Biochemist: The target is an SH3b domain-containing protein: MSIRKAAAALVATAALTLGALATTPSLAAADSEGQKAQAAPAAPAGQANPYPYRGKVLGNSVVYKRAKPTTRSDILGWADSGTIVRIQCKVIGQNVLGNNRWYRVPVRGGGYGYMSARYVLNLDRIPFCRP

The starting nanobody, numbered sequentially along its chain, is: QLQLQESGPGLVKPSETLSLTCTVSGGSVSSGKLLWGWIRQPPGKGLEWIGHIVAAGYARYNPSLENRVTISVDTSKNQFSLKLSSVTAADTAVYYCARGVPLTEIILKVRYDYRGQGTLVTVSS

Folding the sequences together gives this model.
Amino acid sequence: MSIRKAAAALVATAALTLGALATTPSLAAADSEGQKAQAAPAAPAGQANPYPYRGKVLGNSVVYKRAKPTTRSDILGWADSGTIVRIQCKVIGQNVLGNNRWYRVPVRGGGYGYMSARYVLNLDRIPFCRP
Amino acid sequence: QLQLQESGPGLVKPSETLSLTCTVSGGSVSSGKLLWGWIRQPPGKGLEWIGHIVAAGYARYNPSLENRVTISVDTSKNQFSLKLSSVTAADTAVYYCARGVPLTEIILKVRYDYRGQGTLVTVSS
Repeated sequence: MSIRKAAAALVATAALTLGALATTPSLAAADSEGQKAQAAPAAPAGQANPYPYRGKVLGNSVVYKRAKPTTRSDILGWADSGTIVRIQCKVIGQNVLGNNRWYRVPVRGGGYGYMSARYVLNLDRIPFCRP
Repeated sequence: QLQLQESGPGLVKPSETLSLTCTVSGGSVSSGKLLWGWIRQPPGKGLEWIGHIVAAGYARYNPSLENRVTISVDTSKNQFSLKLSSVTAADTAVYYCARGVPLTEIILKVRYDYRGQGTLVTVSS
């Protein structure tokens, strides 16, 4: 399992879960495929953290941040593989290689974009965005 | 029809900065779905990717050049540009600007579907 080491020391705690053989009681199907990470510019961890969850960017390159949860929307940036991205919530969007989930992540200059969950290993359980 | 045209000095002295501009017509550099790239071909050698930029201002560079290269976009002029500092004779090449279309969600899978005619830049005393 995984989880490690508490991420940043202050992980506070999130007991981790892993992408391996299931251990989490509610690792629902939503994220069964991917797991899913980075460095957002400057989202301070003040009192309320709008991006409290973590994901590790997979692959051997970089993964785009899109304006909408689809590969047909504008590219607002990207995250390097192997880095941790901060995540607010997930949505259903375009299916990418069997995975239709997209993670809402911060982009430079404020605001947010979406990264395909196919290429991001979630390190925490990530809730759906509220309507 | 989309056209890309390189412009800039054809001769640059060693240690100076090579500066090229690509003017785009028949399309817009502000399209957020596309990548705008620079590629070069030294005499007698294959094509070498230099880097690319998206309209939002993010650029990615060939690691072998990244300490000397800057790519930028000027949407008001429908142009993007290349600066390569501290040039040597090894930087003599035909330089091309190009439009890229991402093939996947991973940035390395980009197809460059349009390219300019190229401009020879010679680095010489």

Structural biologist: All structures and effects on binding here are computed predictions, not measurements.

Biochemist: Does the binder attach better after L35I?

Structural biologist: No, it is predicted to attach about as before. Leucine or isoleucine at this CDR1 position only grazes target Tyr64. The binder shifts, losing contacts with target Ser73 and Ile75 at no apparent cost, and Leu35 stays.

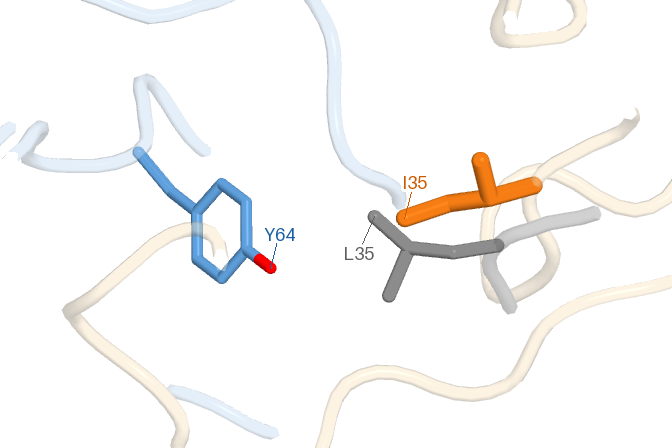
L35I beside target Tyr64, with the old side chain gray, the new one orange and target residues blue. Dashes in these pictures mark polar contacts in a single prediction; only those that persist from model to model count as bonds in the text.

Biochemist: How would you describe the impact of P102V?

Structural biologist: Negative, the prediction says. Pro102 in CDR3 rests against target Tyr64, and with valine the binder cannot be placed reliably. Proline's rigid ring may help shape the loop.

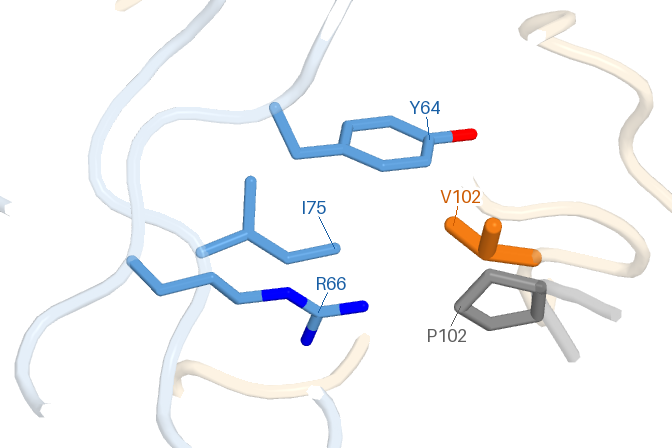
P102V with target Tyr64, Arg66 and Ile75.

Biochemist: Where does V54E fall: stronger binder, weaker binder or no change?

Structural biologist: A much weaker binder, as modelled. Val54 in CDR2 lies against target Ile75 and Trp78. The variant has no trustworthy pose, but burying a charge against those hydrophobic side chains is probably costly.

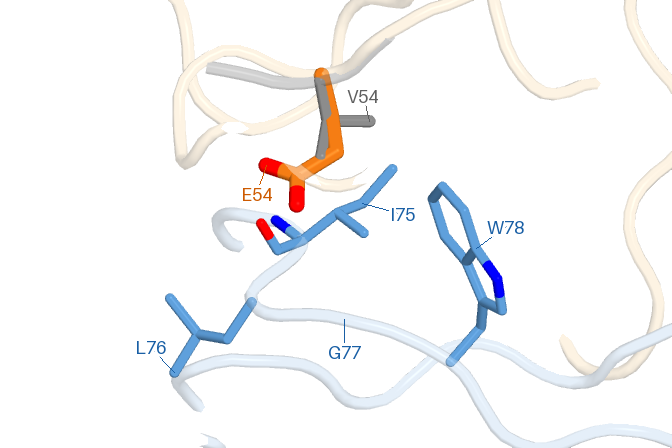
V54E laid onto the earlier pose, with target Ile75, Leu76, Gly77 and Trp78.

Biochemist: Should I expect L35W to boost binding?

Structural biologist: No, expect a steep decline. Binder Leu35 hardly reaches target Tyr64, yet tryptophan leaves the pose uncertain. Since isoleucine is tolerated, I suspect the large indole lacks room.

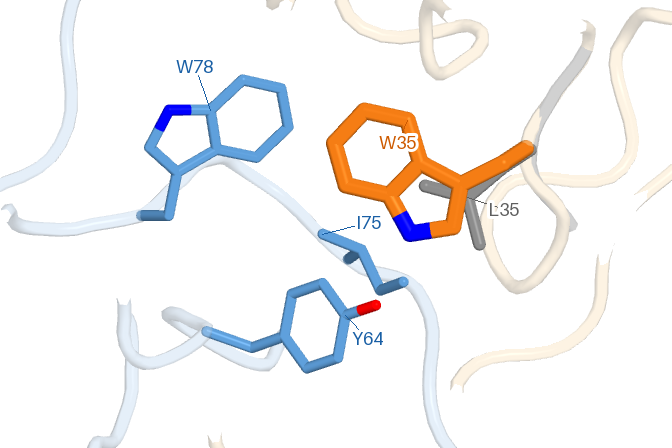
L35W laid onto the earlier pose, with target Tyr64, Ile75 and Trp78.

Biochemist: True or false: E105P weakens the binder.

Structural biologist: False, predicted binding is stronger, and this becomes the best design so far. Glu105 in CDR3 forms a salt bridge with target Arg66, a backbone hydrogen bond with Tyr64, and packing contacts with Tyr64, Thr71 and Tyr119. Proline keeps only the Thr71 contact, and its backbone hydrogen-bonds to Arg66. The binder resettles, giving up packing against target Ser73 and Ile75. Proline may stiffen the loop in a shape worth more than the lost contacts.

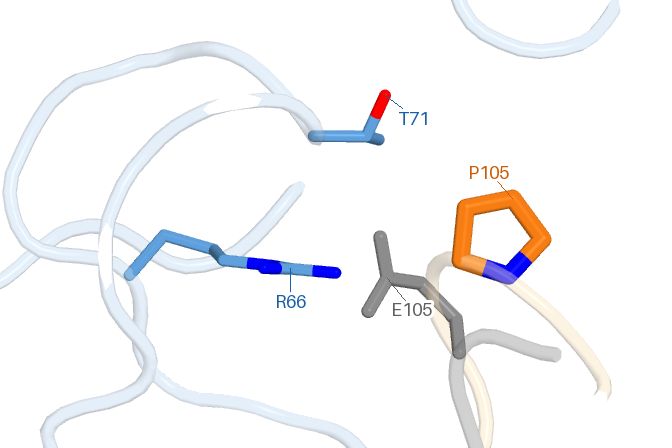
E105P with target Arg66 and Thr71, the old binder laid onto the new pose.

Biochemist: Say R60I is added. Gain, loss or no real change?

Structural biologist: A large predicted loss. In the best design so far, Arg60 in CDR2 lies against target Val62 and Trp78 and forms a salt bridge with Asp80. Isoleucine gives no dependable pose, plausibly because it lacks both the reach and the charge.

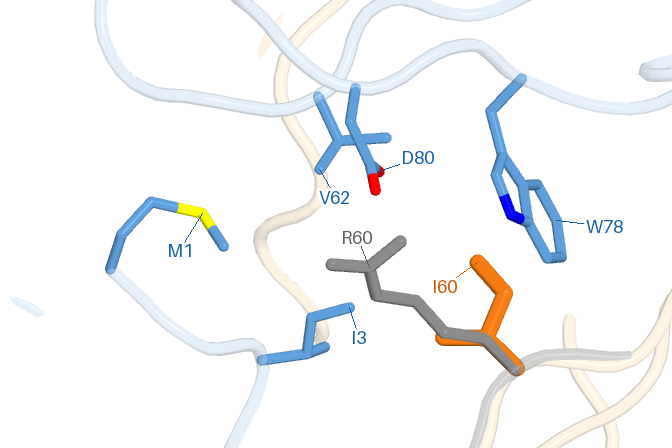
R60I laid onto the earlier pose, with target Val62, Trp78 and Asp80.

Biochemist: Does L108W make the binder attach better?

Structural biologist: No, it is modelled to attach less well. Leu108 in CDR3 now sits where binder Ile107 does in the starting design, pairing its backbone with target Val62 and nestling against Val62, Tyr64 and Trp78. Tryptophan loses that hydrogen bond and the Trp78 contact, suggesting it is too big. In the shifted pose, binder Tyr58 gains contact with target Leu76, but binder Lys33 loses its salt bridge to target Asp74.

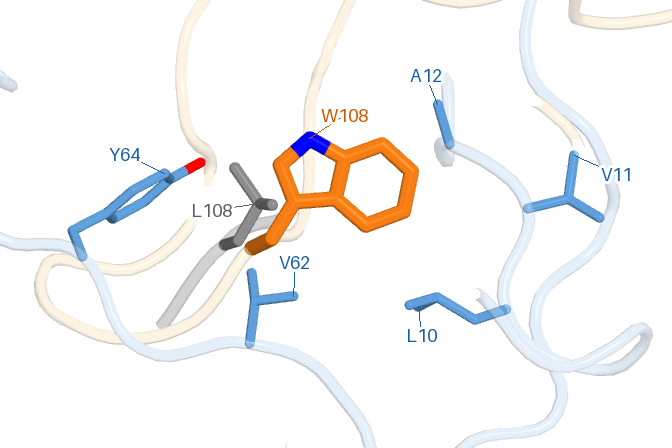
L108W with target Val62 and Tyr64, the old binder laid onto the new pose.

Biochemist: What impact does G32D have?

Structural biologist: A strongly negative one, by prediction. Gly32 in CDR1 hydrogen-bonds to target Ile75, backbone to backbone, and the variant has no convincing pose. Aspartate might crowd that close approach or repel target Asp74.

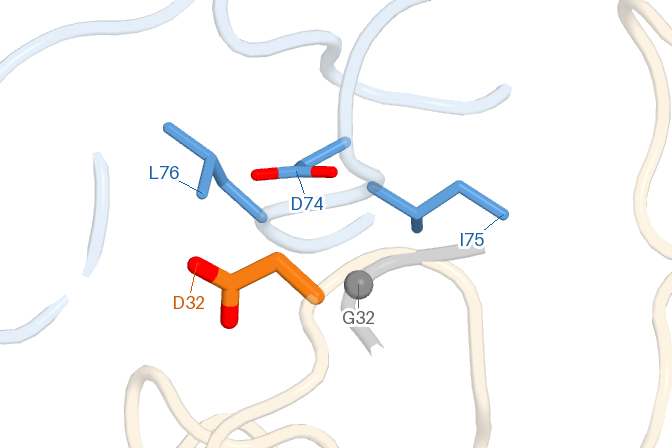
G32D with target Asp74, Ile75 and Leu76.

Biochemist: How would you sort Y58S: stronger, weaker or unchanged?

Structural biologist: Much stronger in the prediction, making it the best design so far. Tyr58 in CDR2 leans on target Gly77, Trp78 and Arg108. Serine keeps the Trp78 contact and, as the binder shifts, hydrogen-bonds to the backbone of target Leu76. A small polar side chain seems to let the loop fit this strand more closely.

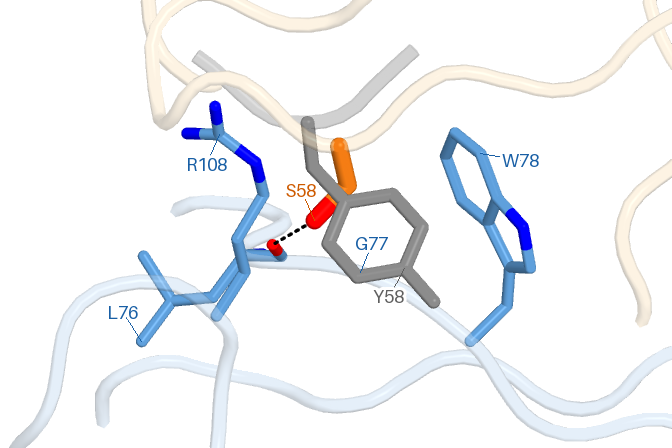
Y58S with target Leu76, Gly77, Trp78 and Arg108.

Biochemist: Should I expect a boost from R111S?

Structural biologist: No, expect essentially no change. Arg111 in CDR3 has no consistent target partner, and serine, in a shifted pose, only brushes target Ala9 and Ala12. Little seems at stake here, and Arg111 stays.

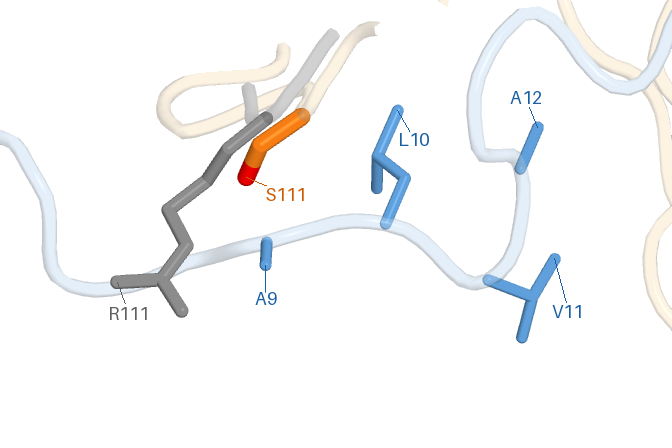
R111S with target Ala9, Leu10, Val11 and Ala12.

Biochemist: True or false: T104D makes a weaker binder.

Structural biologist: False, it is computed to bind more strongly, and the edit joins E105P and Y58S in the best design so far. Both residues at this CDR3 position merely skim target Tyr64. The pose moves and binder Pro102 stops packing against that tyrosine, so the contacts don't explain the gain.

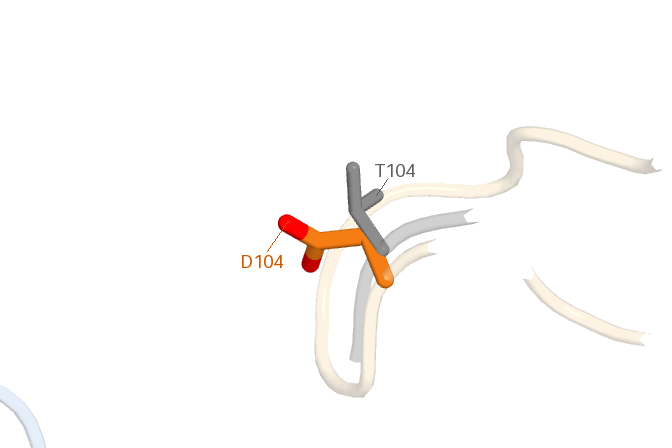
T104D, with no target residue close enough to be drawn.

Biochemist: Suppose S58R goes in. Gain, loss or no real change?

Structural biologist: A modelled loss. Arginine gives up serine's hydrogen bond to target Leu76 and lies against Gly77, Trp78 and Arg108, as tyrosine does. The shift restores binder Pro102's contact with target Tyr64 but breaks the hydrogen bond from binder Gly57's backbone to target Arg108. Bulk probably hurts again, now with two positive charges close together.

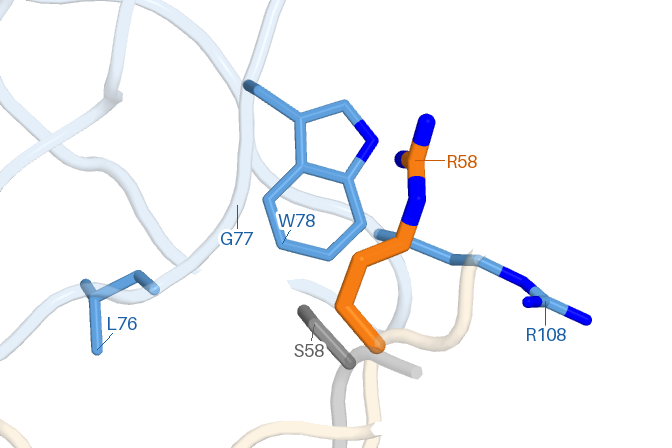
S58R with target Leu76, Gly77, Trp78 and Arg108.

Biochemist: Is attachment better after A59M?

Structural biologist: No, it is predicted to be about the same. Ala59 in CDR2 scarcely meets target Trp78. Methionine reaches target Arg108, and binder Leu35 gains packing against target Trp78. The extra contacts bring no evident benefit, so Ala59 stays.

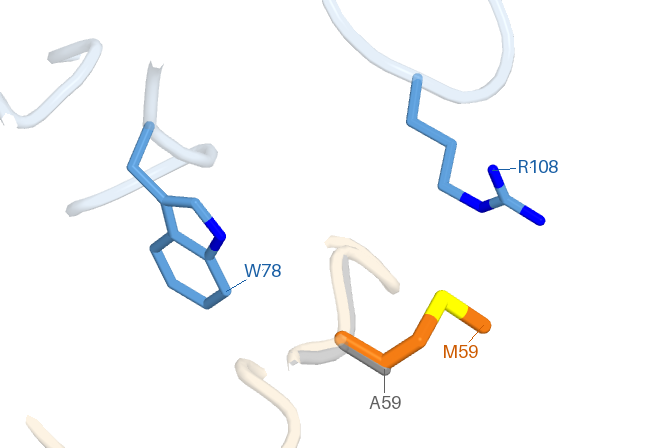
A59M with target Trp78 and Arg108.

Biochemist: How would you describe the effect of L108F?

Structural biologist: Strongly negative, as computed. Phenylalanine keeps leucine's contacts with target Val62, Tyr64 and Trp78, and its backbone adds a hydrogen bond to Ser61. Binder Pro102 regains target Tyr64, while binder Ile107 loses target Ser61. The ring may fit awkwardly, but the contacts don't account for so large a drop.

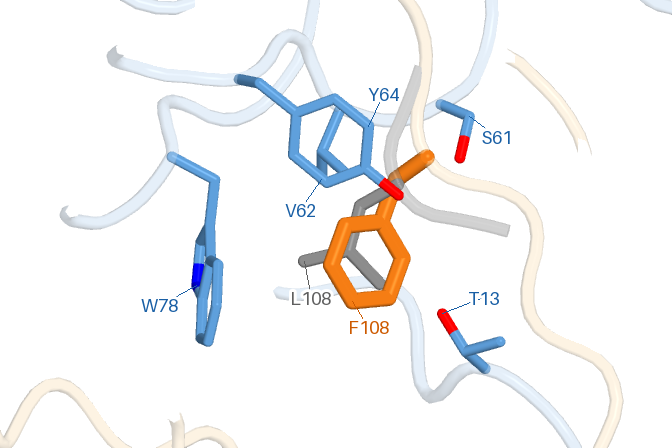
L108F with target Ser61, Val62, Tyr64 and Trp78, the old binder laid onto the new pose.

Biochemist: Which bin does L108P belong in: stronger, weaker or no change?

Structural biologist: Far weaker, by prediction. Proline still touches target Val62 and Tyr64, but loses Trp78 and the backbone hydrogen bond to Val62, presumably because it has no amide hydrogen to donate. The shifted binder picks up contacts with target Ser73, Ile75 and Tyr64, while its Ile107 again loses target Ser61. Leu108 stays.

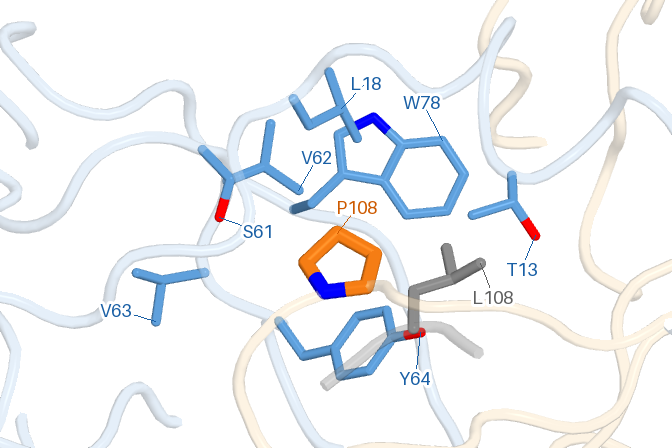
L108P with target Ser61, Val62, Tyr64 and Trp78.

Biochemist: Which design is best overall?

Structural biologist: E105P/Y58S/T104D, which has a confidently modelled interface and is predicted to bind far better than the start: QLQLQESGPGLVKPSETLSLTCTVSGGSVSSGKLLWGWIRQPPGKGLEWIGHIVAAGSARYNPSLENRVTISVDTSKNQFSLKLSSVTAADTAVYYCARGVPLDPIILKVRYDYRGQGTLVTVSS

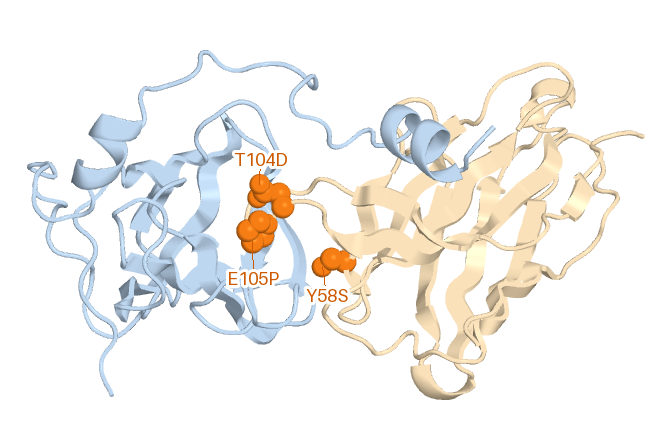
The whole E105P/Y58S/T104D complex, with the target pale blue, the binder pale orange and the changed side chains as orange spheres.

Biochemist: What does this target want from a binder?

Structural biologist: The predictions favor backbone pairing and snug packing around target Val62, Tyr64 and Trp78. In CDR3, Ile106 and Leu108 pair with the backbones of target Tyr64 and Val62, while binder Ile107 rests on target Ser61 and Tyr119. That loop does best with leucine at 108, prolines at 102 and 105 and, for unclear reasons, aspartate at 104.

Around target Trp78, they favor a CDR2 with hydrophobic Val54, small polar Ser58 and long, positive Arg60, which also reaches target Asp80. In CDR1, Gly32 pairs with target Ile75, and Lys33 supplies a positive charge for target Asp74.

On the binder, they argue against aromatics or proline at 108, bulk at 35 or 58, acidic residues at 32 or 54, valine at 102 and isoleucine at 60.